The target is Protein C10 from Pycnococcus provasolii: MASAFPAAPGGLAPPPMPTLTKENALSALKEVNEVCNANAQKLETAKAMSMGADGKPDVMKVMMVGMPIALDLAKDILAKYGFPADQGGLLAFFAACKAHDTDDEIKELAKNMRDAFLPPEVAAMLTMMMGGMGGAPTMP

The starting design is an 82-residue minibinder: SKNYSEEEKEKAREFIKELFRAARRFLRHMREGKLSKGERKKHIELVKKLIMFIRMPEKHLDNTEEIEKEIKEIEKELKEVE

Predicted structure:
């Protein structure tokens, strides 16, 4: 479904950093998980290409192969939910979903998404790095 | 012992450029937007995390003077909005 989304204008006042309500985080994560499932072989190949010769993930290759493929698969969903369709937007989306980790279904879907896009060790590291931005948007 | 091809290095540079664009977008939000205290804190933290992500592939690249210059500019701008 191609539609003109309410992209934040680059004009007079920039929009605030995108966030997600609990309902939109759940909806967006279900959409992303459907895309991941539909592209499971492509994603497994991308993760294999992101491994180093020692059998451990190679961060350079994750950034060169894994993250671009993740973005390509998620970009329309990012835009639908008000996130820039670029790597920064994808990372902001991960953080917005992590803010709802108290909801078990959202936590599980977000974990499935990260594990689909990234080798487990990198997914865990990214989740930990995003933890500094975690918590509900209304936290003091 | 990290032997990356020139194509791999160029893709990493493109990834870094995307992160710089995102960092500058968030800096603009902080300067020009009407952000709550919590939103401002999240923007600051995200920009700091984007810099960390830029430095990971940078370790494996040649001719990083422009990357380092842009990082320092972003860090300076970040301090000005903090």
């Amino acid at each position: 479904m191609a539609s003109a989304f309410p992209a934040a204008p680059g004009g007079l006042a920039p929009p605030p950093m995108p966030t997600l309500t609990k309902e939109n985080a759940l909806s967006a994560l279900k959409e992303v998980n459907e895309v991941c499932n539909a592209n499971a072989q492509k994603l497994e190949t991308a993760k294999a290409m992101s491994m180093g010769a020692d059998g451990k993930p190679d961060v350079m290759k994750v950034m060169m192969v894994g993250m671009p493929i993740a973005l390509d698969l998620a970009k329309d969903i990012l835009a639908k939910y008000g996130f820039p369709a670029d790597q920064g937007g994808l990372l902001a989306f991960f953080a917005a979903c992590k803010a709802h980790d108290t909801d078990d279904e959202i936590k599980e879907l977000a974990k499935n998404m990260r594990d689909a896009f990234l080798p487990p060790e990198v997914a865990a590291m990214l989740t930990m790095m995003m933890g500094g931005m975690g918590g509900a948007p209304t936290m003091p | 012992s990290k032997n990356y091809s020139e194509e791999e290095k160029e893709k990493a540079r493109e990834f870094i450029k995307e992160l710089f664009r995102a960092a500058r977008r968030f800096l603009r939000h902080m300067r020009e937007g009407k952000l709550s205290k919590g939103e401002r804190k999240k923007h600051i933290e995200l920009v700091k995390k984007l810099i960390m992500f830029i430095r990971m592939p940078e370790k494996h690249l040649d001719n990083t003077e422009e990357i380092e210059k842009e990082i320092k500019e972003i860090e300076k701008e970040l301090k000005e909005v903090e």

The binder's two helices face a methionine-rich surface that includes target Met60, Met63, Met64, Met67 and Met129. The site also takes in target Leu91, the polar Asp58, Asp86 and Gln87, and a proline-rich loop around Pro15. Every structure and outcome here is computed, and nothing has been measured. Each variant carries swaps in the binder and is compared with the reference, the best design so far.

Problem. What follows from Y4V, in the loop before the first helix?

Solution. The modelled interaction gets weaker. Binder Tyr4 hydrogen-bonds to target Asp58 and rests against Asp58 and Met60. Valine has neither the hydroxyl nor the reach, which may be why the variant cannot be placed reliably.

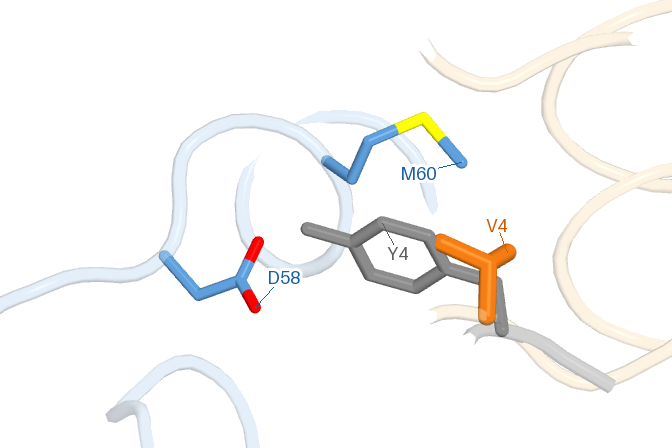
Y4V overlaid on the reference pose, with the old side chain gray, the new one orange, and target Asp58 and Met60 blue. These views use one predicted model apiece and draw its polar contacts as dashes; a bond that most other predictions lack is treated as absent in the text.

Problem. How does K9I, in the first helix, fare?

Solution. The modelled interaction stays about the same. Binder Lys9 has no consistent partner, and isoleucine only grazes target Met60 and Met64, apparently too lightly to matter.

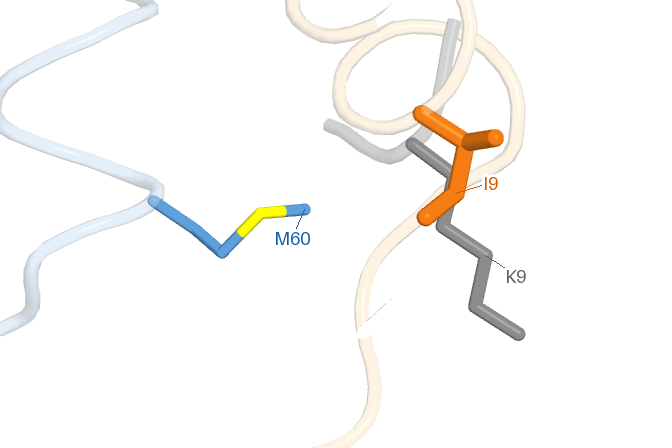
K9I beside target Met60.

Problem. What happens when E8Q, F15A and L19V alter the first helix together?

Solution. They weaken the modelled interaction. In the reference, binder Glu8 touches target Met64, binder Phe15 lies against target Met63, Met67 and Gln87, and binder Leu19 also meets Gln87. The variant has no dependable pose. Lost hydrophobic bulk is a plausible cause, but no swap is isolated.

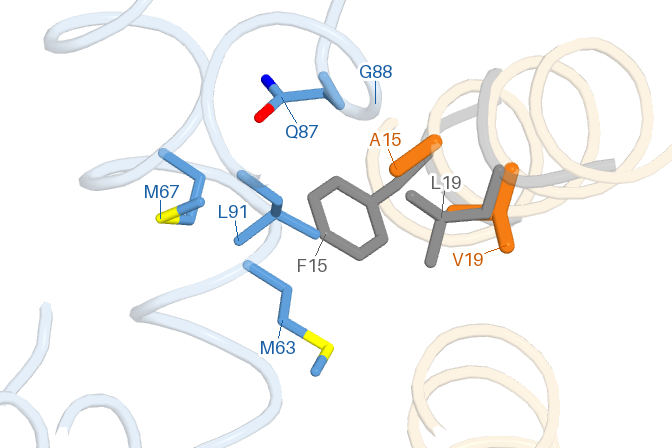
F15A and L19V on the reference pose, with target Met63, Met67, Gln87, Gly88 and Leu91.

Problem. What does H29I do opposite the target's proline-rich loop?

Solution. The modelled interaction gets stronger, and H29I enters the reference. Binder His29 touches target Pro15 and hydrogen-bonds to its backbone. Isoleucine gives up that bond and settles against target Pro16. Proline rings offer nonpolar surface, so a hydrophobic partner may be worth more here than a hydrogen bond that water could also supply.

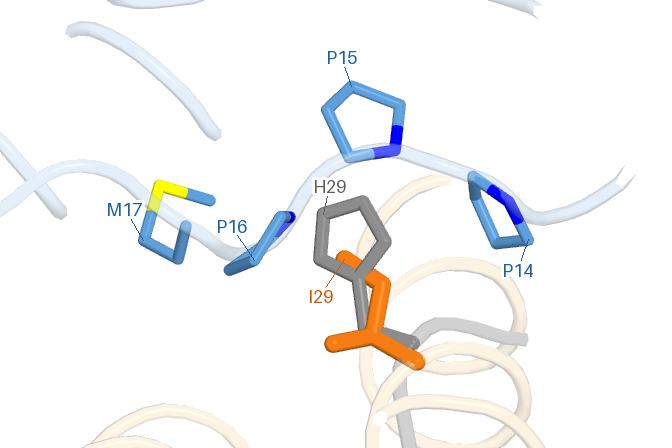
H29I with target Pro14, Pro15, Pro16 and Met17.

Problem. What is the effect of combining F15L, L35E and H60N?

Solution. The modelled interaction becomes much weaker, with no reliable placement. Binder Phe15 had covered target Met63, Met67 and Gln87, and binder His60, in the second helix, had touched target Met60. Binder Leu35, in the connecting loop, had no steady partner. Two methionine contacts change at once, so the blame cannot be divided.

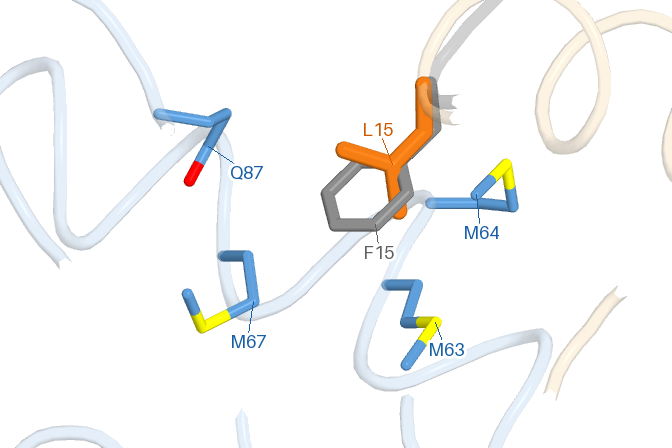
F15L on the reference pose, with target Met63, Met64, Met67 and Gln87.

Problem. Suppose F15L and L35E come with A22V. What then?

Solution. Again the modelled interaction is far weaker and the pose uncertain. Binder Ala22 sits against target Gly88, where valine may be crowded. The shared swaps are also suspects: leucine may not replace the broad ring of binder Phe15, although L35E cannot be excluded.

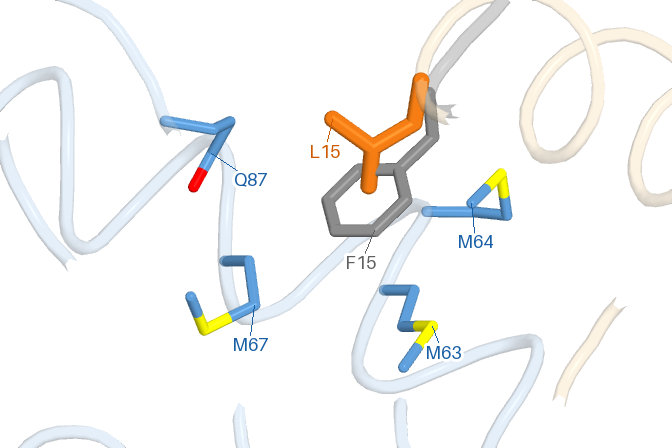
F15L among target Met63, Met64, Met67 and Gln87, overlaid on the reference pose.

Problem. How does H60G do on its own?

Solution. It makes the modelled interaction much weaker, and no trustworthy pose emerges. Glycine removes the side chain with which binder His60 meets target Met60, and it can loosen a helix. Either effect could matter in this reference.

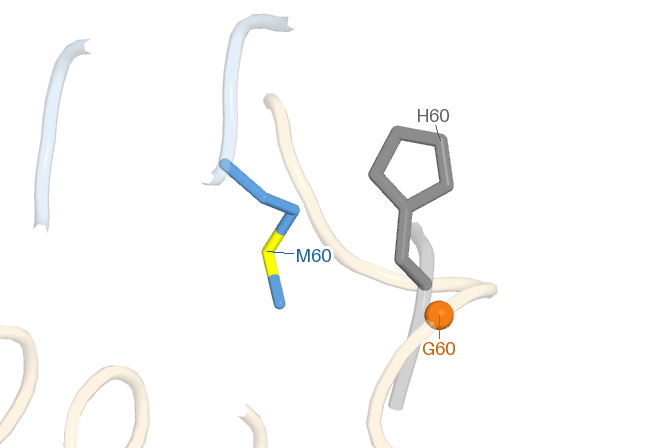
H60G on the reference pose, beside target Met60.

Problem. What comes of L50I, in the second helix?

Solution. The modelled interaction is essentially unchanged. Leucine and isoleucine both just brush target Leu91, which may explain why moving the branch matters little. Binder Phe53 gains a contact with target Met63, but the swap is not kept.

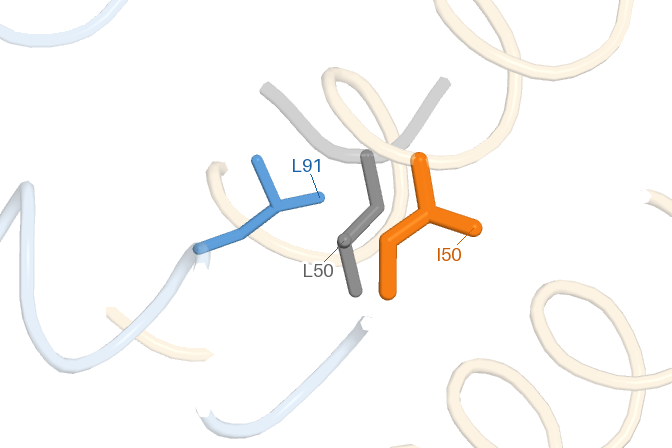
L50I beside target Leu91.

Problem. Where do A12G, L35R and F53Y lead?

Solution. They lead to a far weaker modelled interaction, without a convincing pose. In the reference, binder Ala12 touches target Met60, binder Leu35 has no regular contact, and binder Phe53 nestles among target Leu91, Leu126, Met129 and Met130. Burying a tyrosine hydroxyl in that oily patch could be costly, though the other swaps may contribute.

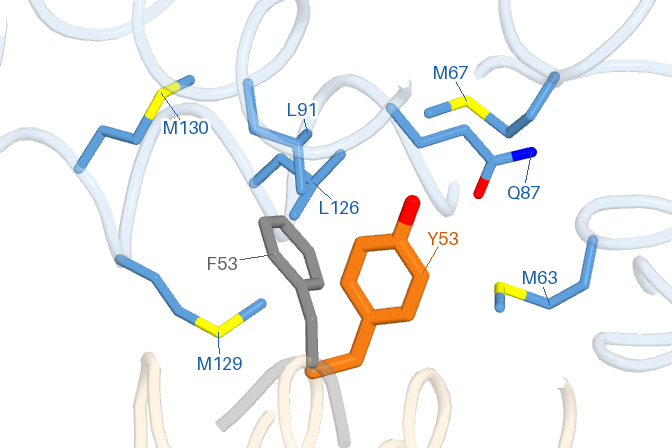
F53Y with target Met63, Met67, Gln87, Leu91, Leu126, Met129 and Met130.

Problem. What does the single swap A12E do?

Solution. The modelled interaction weakens sharply. The methyl group of binder Ala12 lies against target Met60, and the glutamate variant cannot be positioned with confidence. A longer, charged side chain probably fits poorly so close to methionine.

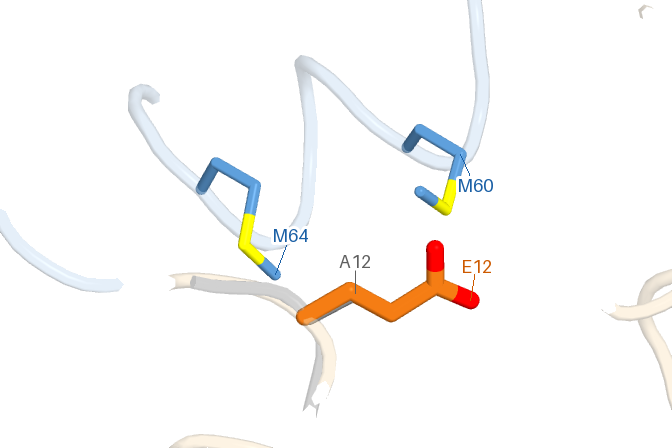
A12E on the reference pose, with target Met60 and Met64.

Problem. How does the first helix respond to K11A, F15V and R28K?

Solution. The modelled interaction gets weaker, and the placement becomes doubtful. Binder Lys11 had leaned on target Met64, and binder Arg28 on target Pro14. Valine also removes the ring that binder Phe15 presents to target Met63 and Met67. Every variant that shrinks Phe15 loses ground, suggesting that the ring matters, though none changes it alone.

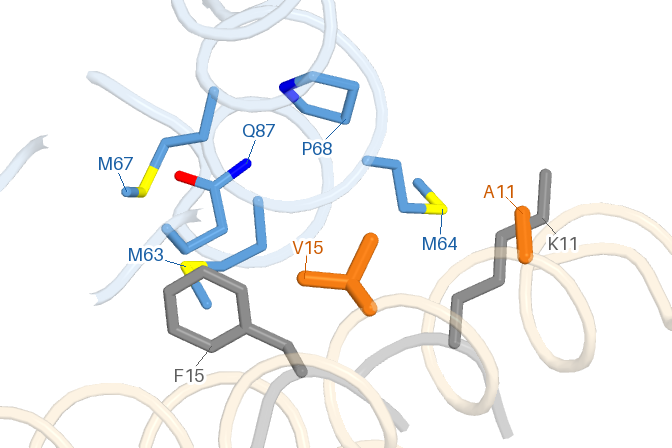
F15V and K11A with target Met63, Met64, Met67, Pro68 and Gln87.

Problem. What about K42L, K49D and F53L, all in the second helix?

Solution. The modelled interaction strengthens, and all three are carried forward. Binder Leu53 meets target Met63 and Met129, giving up the phenylalanine's contacts with Leu91, Leu126 and Met130. Binder Asp49 keeps target Met129 but loses Met130, while binder position 42 goes from skimming target Thr19 to skimming Ala95 and Gly131. Elsewhere, binder Phe26 and Leu50 now rest on target Gly88 and Leu91, respectively. The smaller Leu53 may let the helices seat differently, but the credit belongs to the set.

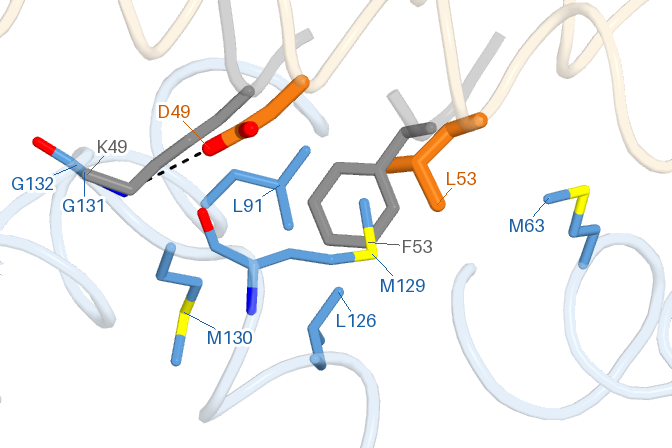
F53L and K49D with target Met63, Leu91, Leu126, Met129 and Met130.

Problem. What results from F15Y, R25Y and K41N?

Solution. A much weaker modelled interaction results, with no clear pose. Binder Arg25 had lain against target Pro14 and Pro84, while binder Lys41 had no lasting contact. A hydroxyl near the target's methionines, or a rigid ring replacing the flexible arginine, could be responsible.

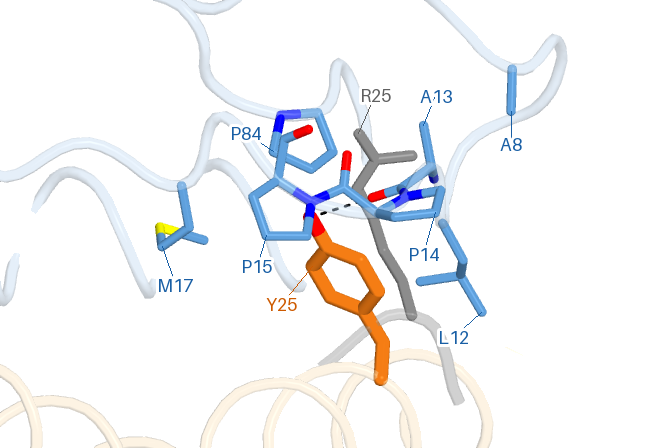
R25Y with target Leu12, Ala13, Pro14, Pro15, Met17 and Pro84.

Problem. How does A12G fare by itself?

Solution. The modelled interaction gets stronger, and this variant becomes the reference. Where binder Ala12 pressed on target Met60, glycine only brushes Met60 and Met64, and binder His43 gains a contact with target Pro16. Together with A12E, this suggests that the target's methionines need room here. The earlier variant containing A12G may have suffered from its other swaps or its different background.

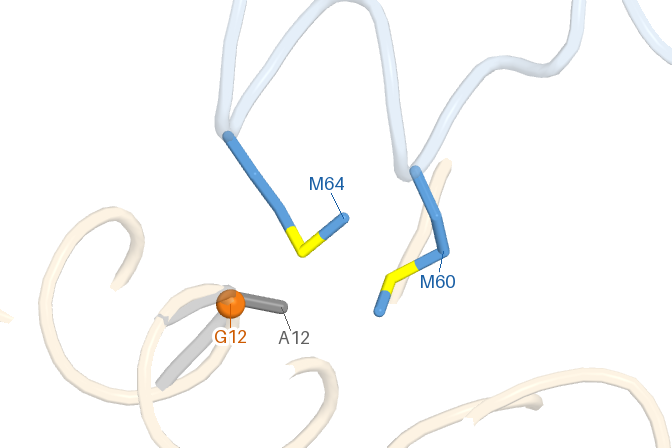
A12G with target Met60 and Met64.

Problem. What does M52F bring to the second helix?

Solution. The modelled interaction holds roughly level, so binder Met52 stays. Both side chains lie against target Met129, and the ring finds no additional partner.

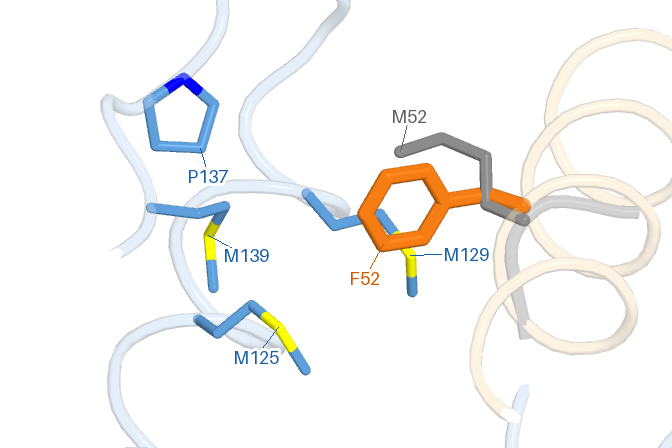
M52F with target Met125, Met129, Pro137 and Met139.

Problem. What is the consequence of P57K, further along that helix?

Solution. The modelled interaction is far weaker. Binder Pro57 fits against target Val59, Met60 and Met63, whereas the variant adopts another pose in which lysine hardly reaches target Met129. This nonpolar patch seems to suit a compact ring better than a long, charged chain.

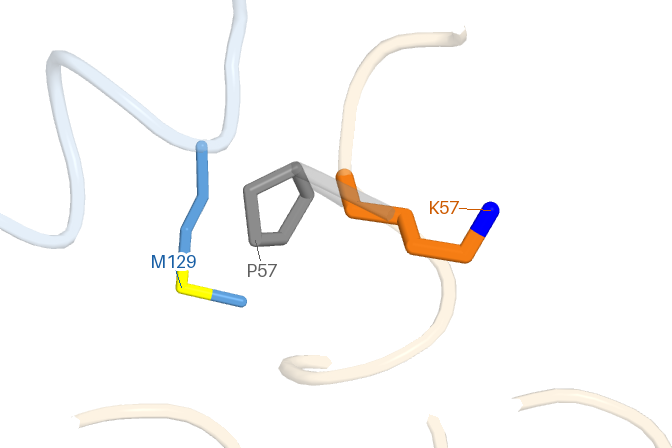
P57K with target Met129, the reference binder overlaid on the variant's pose.

Problem. What happens if M52F is joined by E18D and R55K?

Solution. The modelled interaction weakens greatly. Binder Glu18 hydrogen-bonds to the backbone of target Gln87, while the shorter aspartate touches Gln87 without that bond. Binder position 52 still meets target Met129, and position 55 stays unengaged. Binder Tyr4 gains target Lys61 and Met64, but binder Pro57 and Leu61 lose target Val59 and Met60, respectively. Since M52F alone is neutral, E18D is a reasonable but unproven suspect.

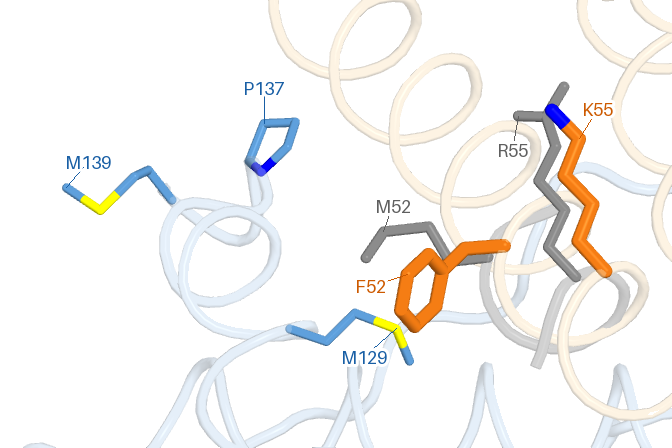
M52F and R55K with target Met129, Pro137 and Met139.

Problem. How do L19N, L50A and H60G perform together?

Solution. The modelled interaction grows stronger, and all three join the reference. Binder Asn19 keeps leucine's contact with target Gln87 and adds a hydrogen bond, as amides readily do. Binder Ala50 and Gly60 retain only faint contact with target Leu91 and Met60, respectively.

Packing shifts elsewhere too. Binder Tyr4, Met52 and Met56 gain target Lys61, Met130 and Leu126, in that order, while binder Phe15, Leu53 and Pro57 lose target Gln87, Met129 and Val59. The new bond may help, but it is not isolated. H60G alone hurt an earlier reference badly, so its effect appears to depend on the surrounding sequence.

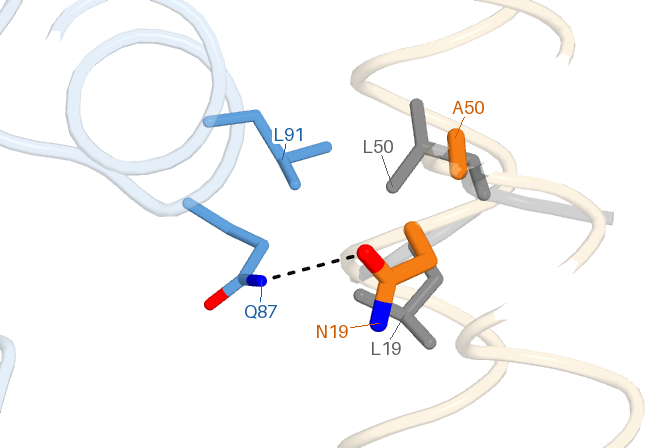
L19N and L50A with target Gln87 and Leu91.

Problem. What does the charge reversal R25E do?

Solution. The modelled interaction hardly changes, and the reference stands. Binder Arg25 forms a salt bridge with target Asp86, whereas glutamate finds no steady partner. Binder Phe26 gains target Leu91 and binder Glu32 gains target Pro14, while binder Ile29 loses target Pro15 and Pro16. These changes may cancel, or the bridge may contribute little.

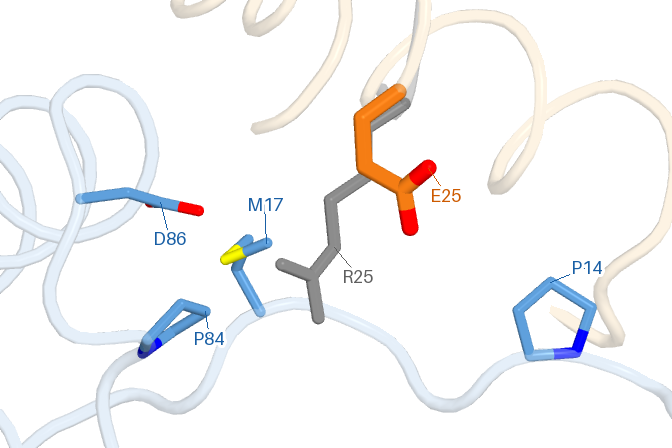
R25E with target Pro14, Met17, Pro84 and Asp86.

The best design carries A12G, L19N, H29I, K42L, K49D, L50A, F53L and H60G. Its interface is confidently predicted, and its modelled interaction is much stronger than that of the starting design.

Its sequence is: SKNYSEEEKEKGREFIKENFRAARRFLRIMREGKLSKGERKLHIELVKDAIMLIRMPEKGLDNTEEIEKEIKEIEKELKEVE

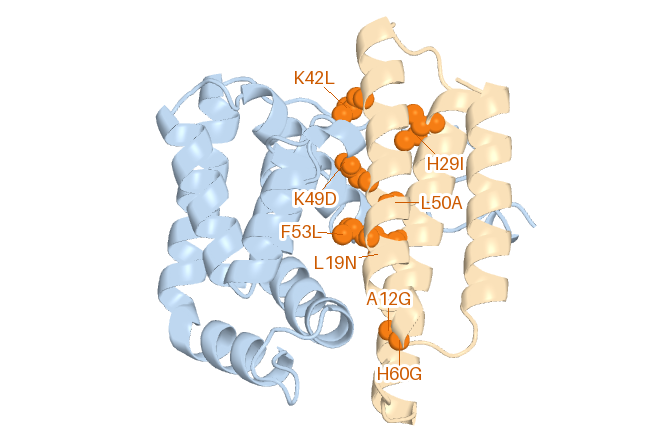
The whole final complex, with the target pale blue, the binder pale orange, and side chains that differ from the start as orange spheres.

The predictions favor a binder that covers the target's methionine-rich surface with well-fitted nonpolar side chains: aromatic Phe15, compact Pro57, and Met52, Leu53 and Met56. Bigger is not always better, since glycine is preferred at binder position 12 and a ring adds nothing at 52. The target's proline-rich loop favors hydrophobic Ile29 on the binder, with Phe26, Arg28 and His43 alongside. The favored polar contacts run from binder Tyr4 to target Asp58, and from binder Glu18 and Asn19 to target Gln87, while the salt bridge from binder Arg25 looks dispensable.

The predictions argue against glutamate at binder position 12, lysine at 57 and valine at 4. Less certainly, because the swaps come in groups, they also disfavor replacing Phe15, shortening Glu18 or putting tyrosine at 53. Glycine at binder position 60 calls for caution, as it is favored only in company with other changes.